Scientist: The target is a hemerythrin-like domain-containing protein from Rhodospirillales, and the site is a mostly helical patch of its surface. The binder is a nanobody, numbered sequentially along its chain rather than by an antibody scheme.

Target sequence: MPITWREQMSVGIEEVDNDHRRLIDIINDFENSAQRGGGQVPDENMRSTLRRLQQYARDHFAREEKMQGKAQYAGMAENRIQHVLLLDSLNDFIVRFGEGKLGPGKVATDKMTEFLRRWLVDHILKVDLKMKGQIKLSG

Starting nanobody: EVQLVESGGGVVQPGGSLRLSCVASRISDFFSALAWYRQTPGNQRDWLATISYSGLALYADSVKGRFTVSRDNAKNTVYLQMNSLRPEDTALYYCRDVPDDYWGQGTLVTVSS

This is the structural model for those sequences.
């Protein structure tokens, strides 16, 4: 079932919301590929998706931290820790995938689907929603 | 819901060492991270260290080089090794489940001559 953008996901900052929509698109494209492939995505495509997400997440966190620093966001220190933990969890997943520890094709695809949805929805979106109404631009 | 129980606090002389333990009711998955904080009366809790499920450790500058965080996932336990203790390390030490913001009861560390 695709992740659908909803207004309650908005943090009130266009650049951040656009990054979140892009992350959703990448994960939805992966899930659509699994559905078309009878519940399985080839390892090369799984690897490509993980590399895209890793790079985009790094870029997203860097943009967000820069904006938070300029705005003197009170939650910045906690948010930076959360960003390190989220990149670490993605890296740990990539390592386990590369070591063949996710099981056979359909099982590995299911594990990746569950991981990516939790990684984005339960952690990235949840952490960034704490900024809503808290960012002030200095004039 | 995660229940967290800290132990290992006590009284030590300056320069001494203690190892704190935090036992979690469960450690679940890739997203499990546990952090150590401390609090003195009248102040906010200060972050000290965080350890991810994979073992990645982060430290506050104030304790870097003196404190080491580690975890044993088979025992649902995180440790804080505190070395070269100073009187200003006297505090109530807490374990926190991140990101779900569950806290333990705390364990008291007193550093005095």
């Amino acid at each position: 079932m695709p992740i659908t953008w909803r207004e309650q996901m908005s943090v009130g900052i266009e650049e951040v919301d656009n990054d979140h929509r892009r992350l959703i698109d990448i994960i939805n494209d992966f899930e659509n590929s699994a559905q078309r492939g009878g519940g399985q995505v080839p390892d090369e495509n799984m690897r490509s998706t993980l590399r895209r997400l890793q790079q985009y997440a790094r870029d997203h966190f860097a943009r967000e931290e820069k904006m938070q620093g300029k705005a003197q966001y009170a939650g910045m220190a906690e948010n930076r820790i959360q960003h390190v933990l989220l990149l670490d969890s993605l890296n740990d997943f990539i390592v386990r995938f590369g070591e063949g520890k996710l099981g056979p094709g359909k099982v590995a695809t299911d594990k990746m689907t569950e991981f990516l949805r939790r990684w984005l929805v339960d952690h990235i979106l949840k952490v960034d929603l704490k900024m809503k109404g808290q960012i002030k631009l200095s004039g | 819901e995660v229940q967290l129980v800290e132990s290992g606090g006590g009284v030590v002389q300056p320069g001494g060492s203690l190892r704190l333990s935090c036992v979690a009711s469960r450690i679940s998955d890739f997203f499990s991270a546990l952090a150590w904080y401390r609090q003195t009366p009248g102040n906010q809790r200060d972050w000290l260290a965080t350890i991810s499920y994979s073992g990645l450790a982060l430290y506050a500058d104030s304790v870097k080089g003196r404190f080491t965080v580690s975890r044993d996932n088979a025992k649902n336990t995180v440790y804080l090794q505190m070395n070269s203790l100073r009187p200003e390390d006297t505090a109530l030490y807490y374990c926190r489940d991140v990101p779900d913001d569950y806290w333990g009861q705390g364990t008291l560390v007193t550093v005095s001559s």

How are the mutants judged?

Colleague: Each is compared with the best design so far. Structures and outcomes are computed, not measured, with binding changes reflecting how a structure prediction model rates each interface.

Scientist: What does Y53R do in CDR2?

Colleague: The modelled interaction gets weaker. The binder's Tyr53 only grazes target Arg96. Arginine forms a salt bridge with target Asp92 but also presses against that Arg96, bringing like charges together. Elsewhere, binder Phe30 trades target Asp92 and Arg96 for Lys111 and Glu114, and the binder's own Arg96 loses its salt bridge to target Glu78. Repulsion and rearrangement may outweigh the gain, and Tyr53 stays.

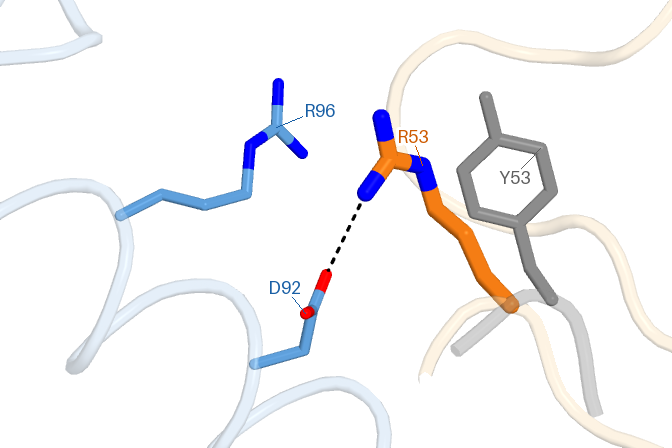
Y53R, with the old side chain in gray, the new one in orange, and target Asp92 and Arg96 in blue. These views use one predicted model apiece and draw its polar contacts as dashes; a bond that most other predictions lack is treated as absent in the text.

Scientist: And F30L, in CDR1?

Colleague: It is favored by the calculation and becomes the best design so far. Leucine lies against target Asp92, Phe93, Arg96 and Phe115, just as phenylalanine does. A smaller hydrophobic side chain may settle there more easily, but the unchanged contacts don't explain the gain.

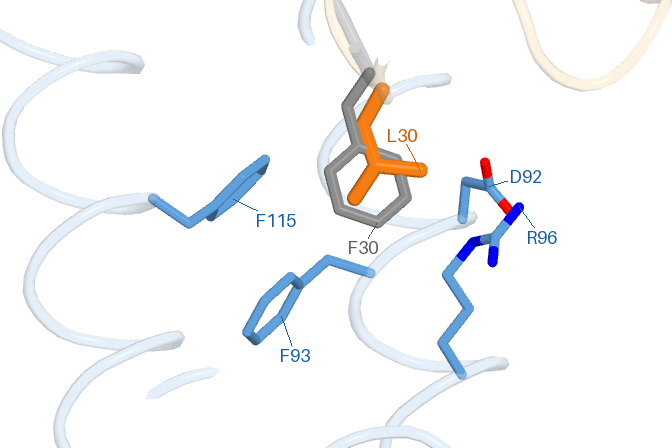
F30L beside target Asp92, Phe93, Arg96 and Phe115.

Scientist: How does T50D in CDR2 fare?

Colleague: It is far inferior by the score and is dropped. Binder Thr50 rests against target Leu85, whereas the mutant cannot be placed reliably on the target. Burying a carboxylate beside a leucine would cost it water without offering a partner, which is a plausible cause.

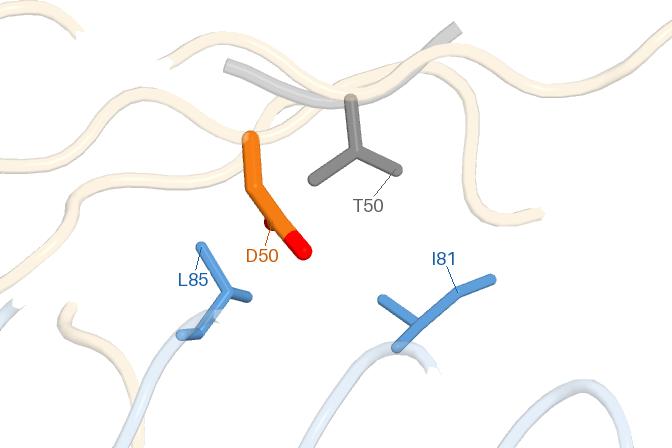
T50D with target Ile81 and Leu85.

Scientist: What about R96H in the binder's CDR3?

Colleague: That is expected to reduce affinity, so arginine remains. Binder Arg96 makes a salt bridge with target Glu78, while histidine finds no lasting contact. It is shorter and mostly uncharged at neutral pH, so it probably lacks the reach and charge for that pairing.

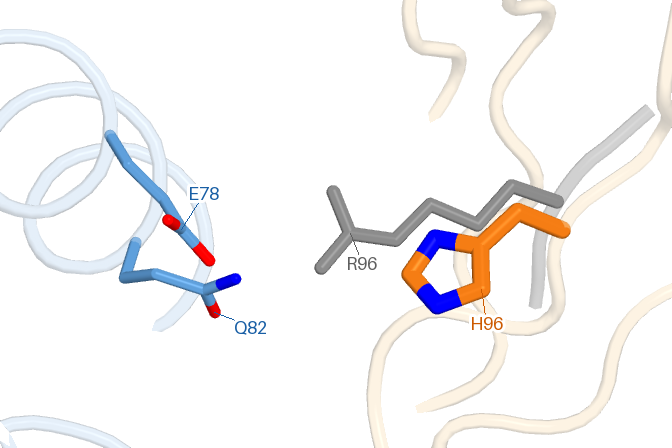
Binder R96H with target Glu78 and Gln82.

Scientist: Back in CDR1, what happens with F31I?

Colleague: The modelled interaction gets much weaker, and Phe31 is kept. Its ring nestles among target Ser89, Phe115, Arg118, Trp119 and His123. Isoleucine loses Ser89 and His123, and neighbouring binder Leu30 comes away from target Asp92. Hydrophobicity alone seems insufficient here, perhaps because a branched chain fills the space less well than a flat ring.

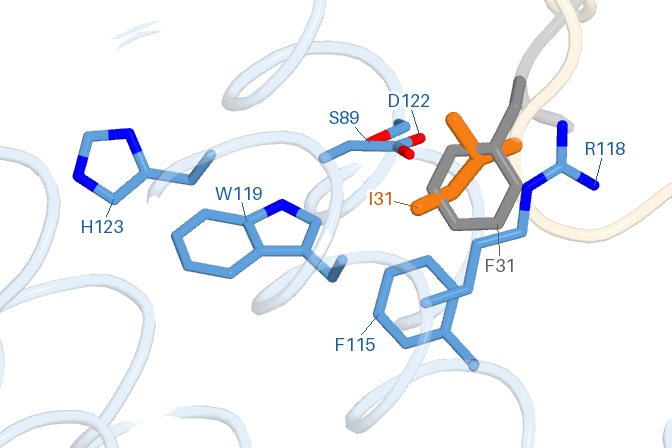
F31I among target Ser89, Phe115, Arg118, Trp119, Asp122 and His123.

Scientist: What comes of S52N in CDR2?

Colleague: The calculation strongly disfavors it, so serine stays. Binder Ser52 hydrogen-bonds to target Asp88. Asparagine can also donate hydrogen bonds, but its larger amide may not suit the spacing. That is an inference, since the mutant has no dependable bound structure.

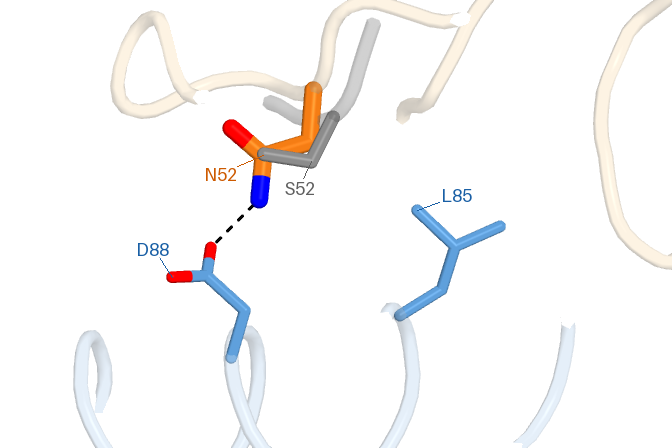
S52N near target Leu85 and Asp88.

Scientist: How about T50N/L58R/R96K/V98T, spanning CDR2 and CDR3?

Colleague: Together they are expected to reduce affinity greatly, and none is carried forward. Beforehand, binder Thr50 and Leu58 cover target Leu85 and Val84, binder Arg96 pairs with target Glu78, and binder Val98 brushes target Gln82 and Leu85. Afterwards the binding geometry is uncertain. More polar side chains may suit this hydrophobic stretch poorly, but no single substitution can be blamed.

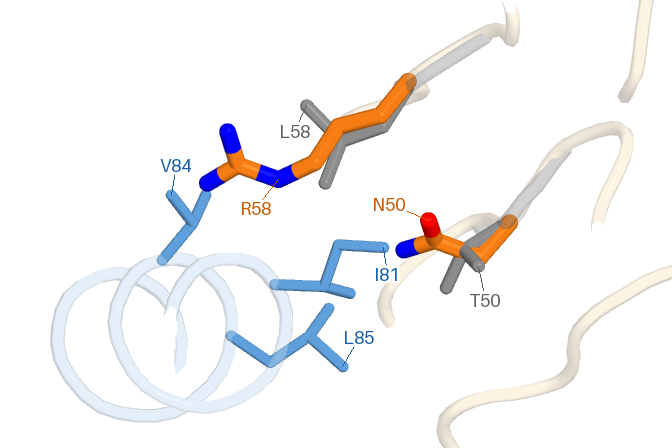
T50N and L58R laid onto the earlier design's pose, with target Ile81, Val84 and Leu85.

Scientist: What does P99F do in CDR3?

Colleague: The modelled interaction gets stronger, and P99F joins F30L in the best design so far. In the preceding design, proline only skims target His123 and Lys126. Phenylalanine lies against target Gln82, Leu85, Leu86, His123 and Val127, and binder Val98 now settles onto Leu85 too. The ring probably buries a largely nonpolar surface that proline leaves uncovered.

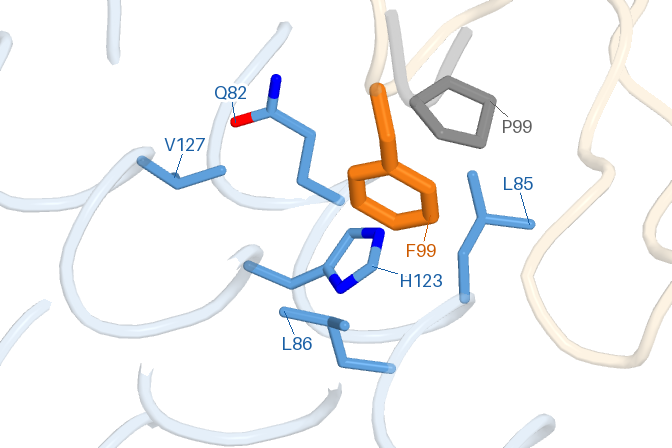
P99F with target Gln82, Leu85, Leu86, His123 and Val127.

Scientist: And S54I, in CDR2?

Colleague: By the score it is far inferior, and it is set aside. Binder Ser54 hydrogen-bonds to target Asp88 and sits against Asp92. The mutant's placement is unreliable, but isoleucine has no hydroxyl and would probably push nonpolar bulk against those acidic side chains.

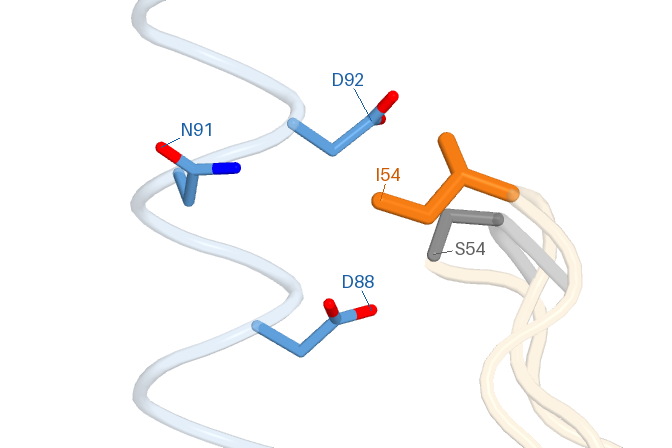
S54I beside target Asp88, Asn91 and Asp92.

Scientist: What about S54V at the same position?

Colleague: It too is strongly disfavored by the calculation, so Ser54 remains. Again no trustworthy complex emerges. Valine is smaller than isoleucine, yet still branched and unable to replace serine's bond to target Asp88. Either the lost hydroxyl or the added bulk could be responsible.

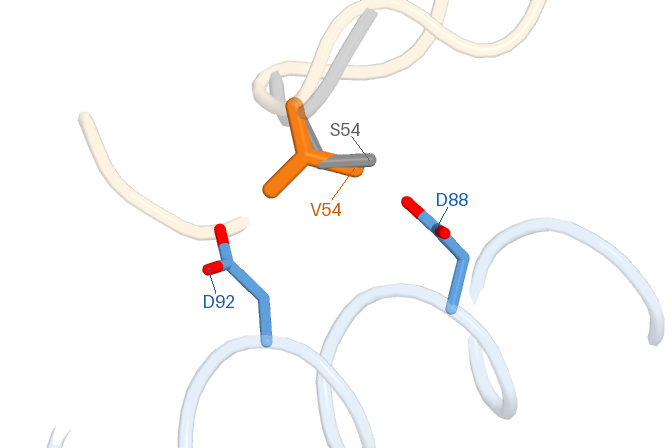
S54V superimposed on the earlier design's pose, with target Asp88 and Asp92.

Scientist: How does F31K/Y53S/S54K/L58W, across CDR1 and CDR2, compare?

Colleague: The modelled interaction is much weaker, and the set is discarded. Lysines replace the binder's Phe31 ring by target Trp119 and its Ser54 hydroxyl by target Asp88. Binder Tyr53, lightly touching target Asp92 and Arg96, shrinks, while the side chain over target Val84 grows. The changes at 31 and 54 are suspects given the single mutants, but the new contacts are unresolved and the effects inseparable.

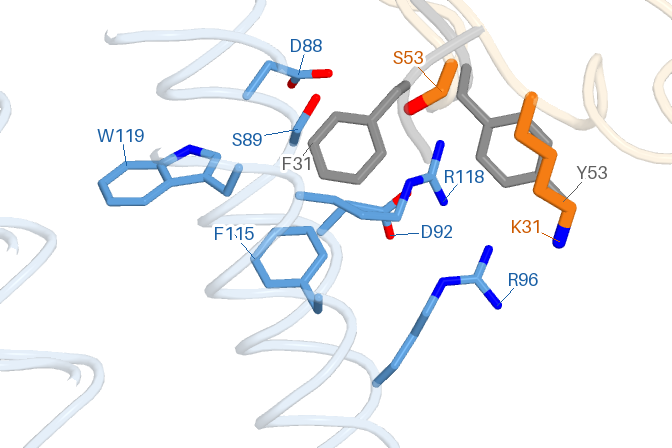
F31K and Y53S laid onto the earlier design's pose, with target residues including Asp92, Arg96, Phe115 and Trp119.

Scientist: And L30V/S54F/R96L/F99Y, which involves all three loops?

Colleague: A large drop in affinity is expected, so the best design so far is unchanged. The mutant has no convincing placement. It removes the binder groups that bond to target Asp88 and Glu78, shortens the side chain facing target Phe93, and adds a hydroxyl to the ring by target Leu86 and Val127. Any of these might contribute.

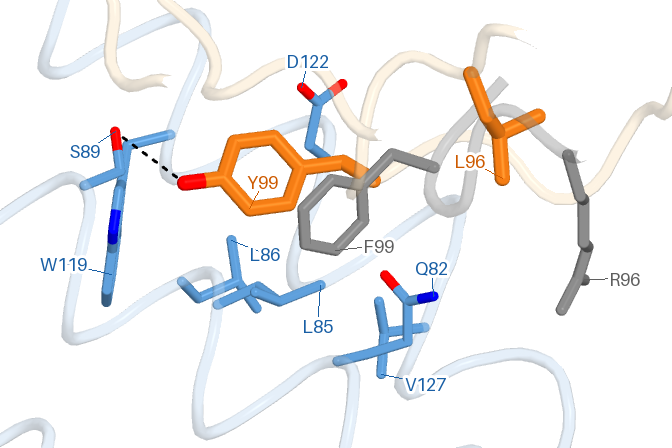
Binder F99Y and R96L with target residues including Gln82, Leu85, Leu86 and Val127.

Scientist: What is the result of F31Y in CDR1?

Colleague: It is far inferior by the score and is not kept. Tyrosine retains target Ser89, Phe115 and Arg118 and hydrogen-bonds to Asp122, but loses Trp119 and His123. Target Arg118 switches its salt bridge from binder Asp29 to Asp100, and binder Leu30 leaves target Asp92 and Arg96. Accommodating the hydroxyl seems to shift the ring, costing more packing than the new bond repays.

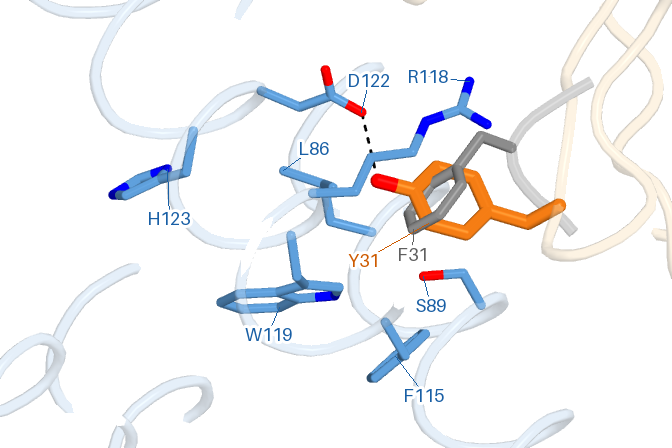
F31Y among target residues including Ser89, Phe115, Arg118, Trp119, Asp122 and His123.

Scientist: What about D29E/L30F/F31H/A57E, in CDR1 and CDR2?

Colleague: This mutant is superior by the score and becomes the best design so far. Binder Glu29 forms a salt bridge with target Arg96, whereas Asp29 pairs with Arg118. The restored Phe30 keeps leucine's contacts, including a backbone hydrogen bond to target Ser89. Binder His31 gives up Ser89 but holds target Phe115, Arg118, Trp119 and His123, perhaps because it is another compact, flat ring. Position 57 makes no stable contact before or after.

Elsewhere, binder Ser28 hydrogen-bonds to target Arg118 and binder Leu58 reaches target Leu85, although binder Arg26 brings a like charge near Arg118. The gain belongs to the combination, and no substitution can take individual credit.

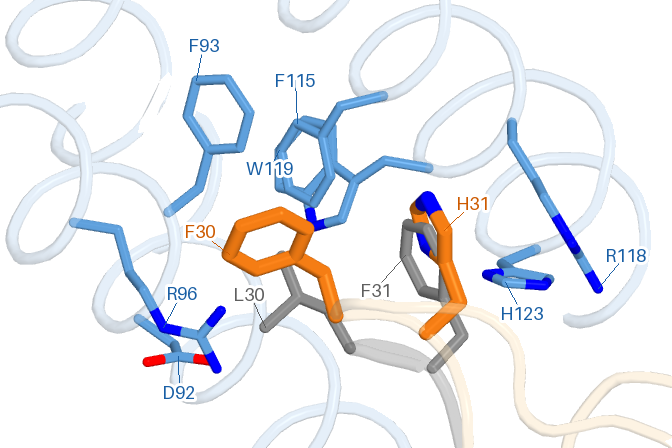
L30F and F31H with target Asp92, Phe93, Arg96, Phe115, Arg118, Trp119 and His123.

Scientist: What does F30H do in that CDR1?

Colleague: It makes the modelled interaction much weaker, so Phe30 stays. Histidine keeps the backbone bond to target Ser89 and the packing with Phe93 and Phe115, but exchanges packing against target Asp92 and Arg96 for a hydrogen bond to that arginine. Binder Ser28 loses target Arg118, and binder His31 loses target His123. Binder Asp100 gains a salt bridge to target Lys126 and the like-charge contact at binder Arg26 disappears, apparently without compensating. Histidine may be too polar beside the target's phenylalanines.

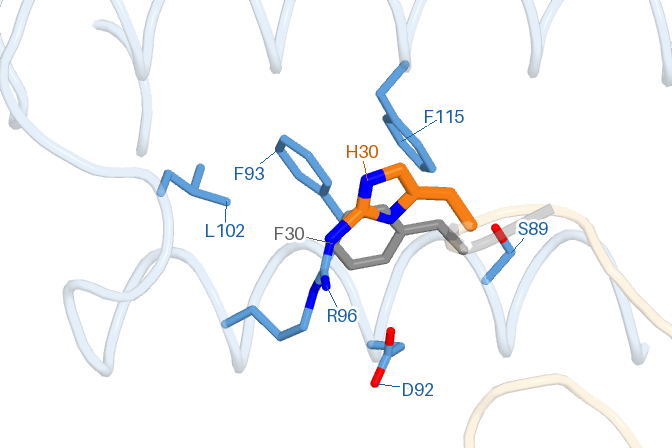
F30H with target Ser89, Asp92, Phe93, Arg96, Leu102 and Phe115.

Scientist: Which design is best overall?

Colleague: The one carrying D29E/F31H/A57E/P99F relative to the start. It is far superior to the starting nanobody by the score, and its interface is predicted with confidence.

Final nanobody: EVQLVESGGGVVQPGGSLRLSCVASRISEFHSALAWYRQTPGNQRDWLATISYSGLELYADSVKGRFTVSRDNAKNTVYLQMNSLRPEDTALYYCRDVFDDYWGQGTLVTVSS

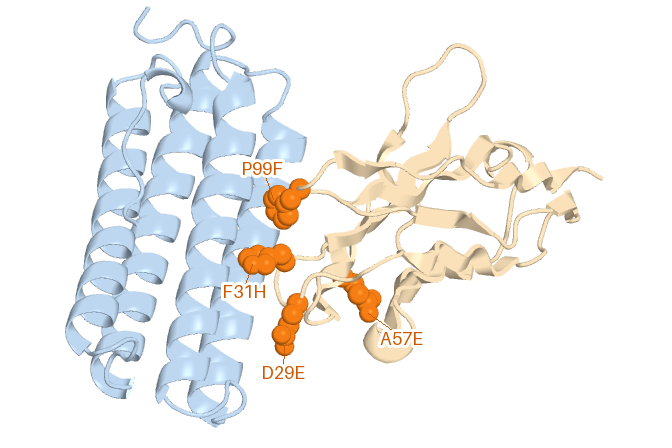
The whole final complex, with the target in pale blue, the binder in pale orange, and side chains that differ from the start as orange spheres.

Scientist: So what does this target want from a binder?

Colleague: The predictions favor close nonpolar packing flanked by well-placed polar groups. Binder position 30 suits leucine or phenylalanine against target Phe93 and Phe115. Position 31 suits a compact ring reaching target Trp119 and His123: phenylalanine, or histidine with its accompanying substitutions. Phenylalanine at 99 covers target Leu85, Leu86 and Val127. Among polar contacts, the calculation prefers small serines at 52 and 54 for target Asp88, and the binder's long, charged Arg96 for target Glu78.

The predictions argue against a charge at binder position 50 beside target Leu85, arginine at 53 near target Arg96, larger side chains at 52 or 54, histidine at 30, and isoleucine or tyrosine at 31. In these models, a new hydrogen bond or salt bridge tends to be a poor trade when it displaces existing packing.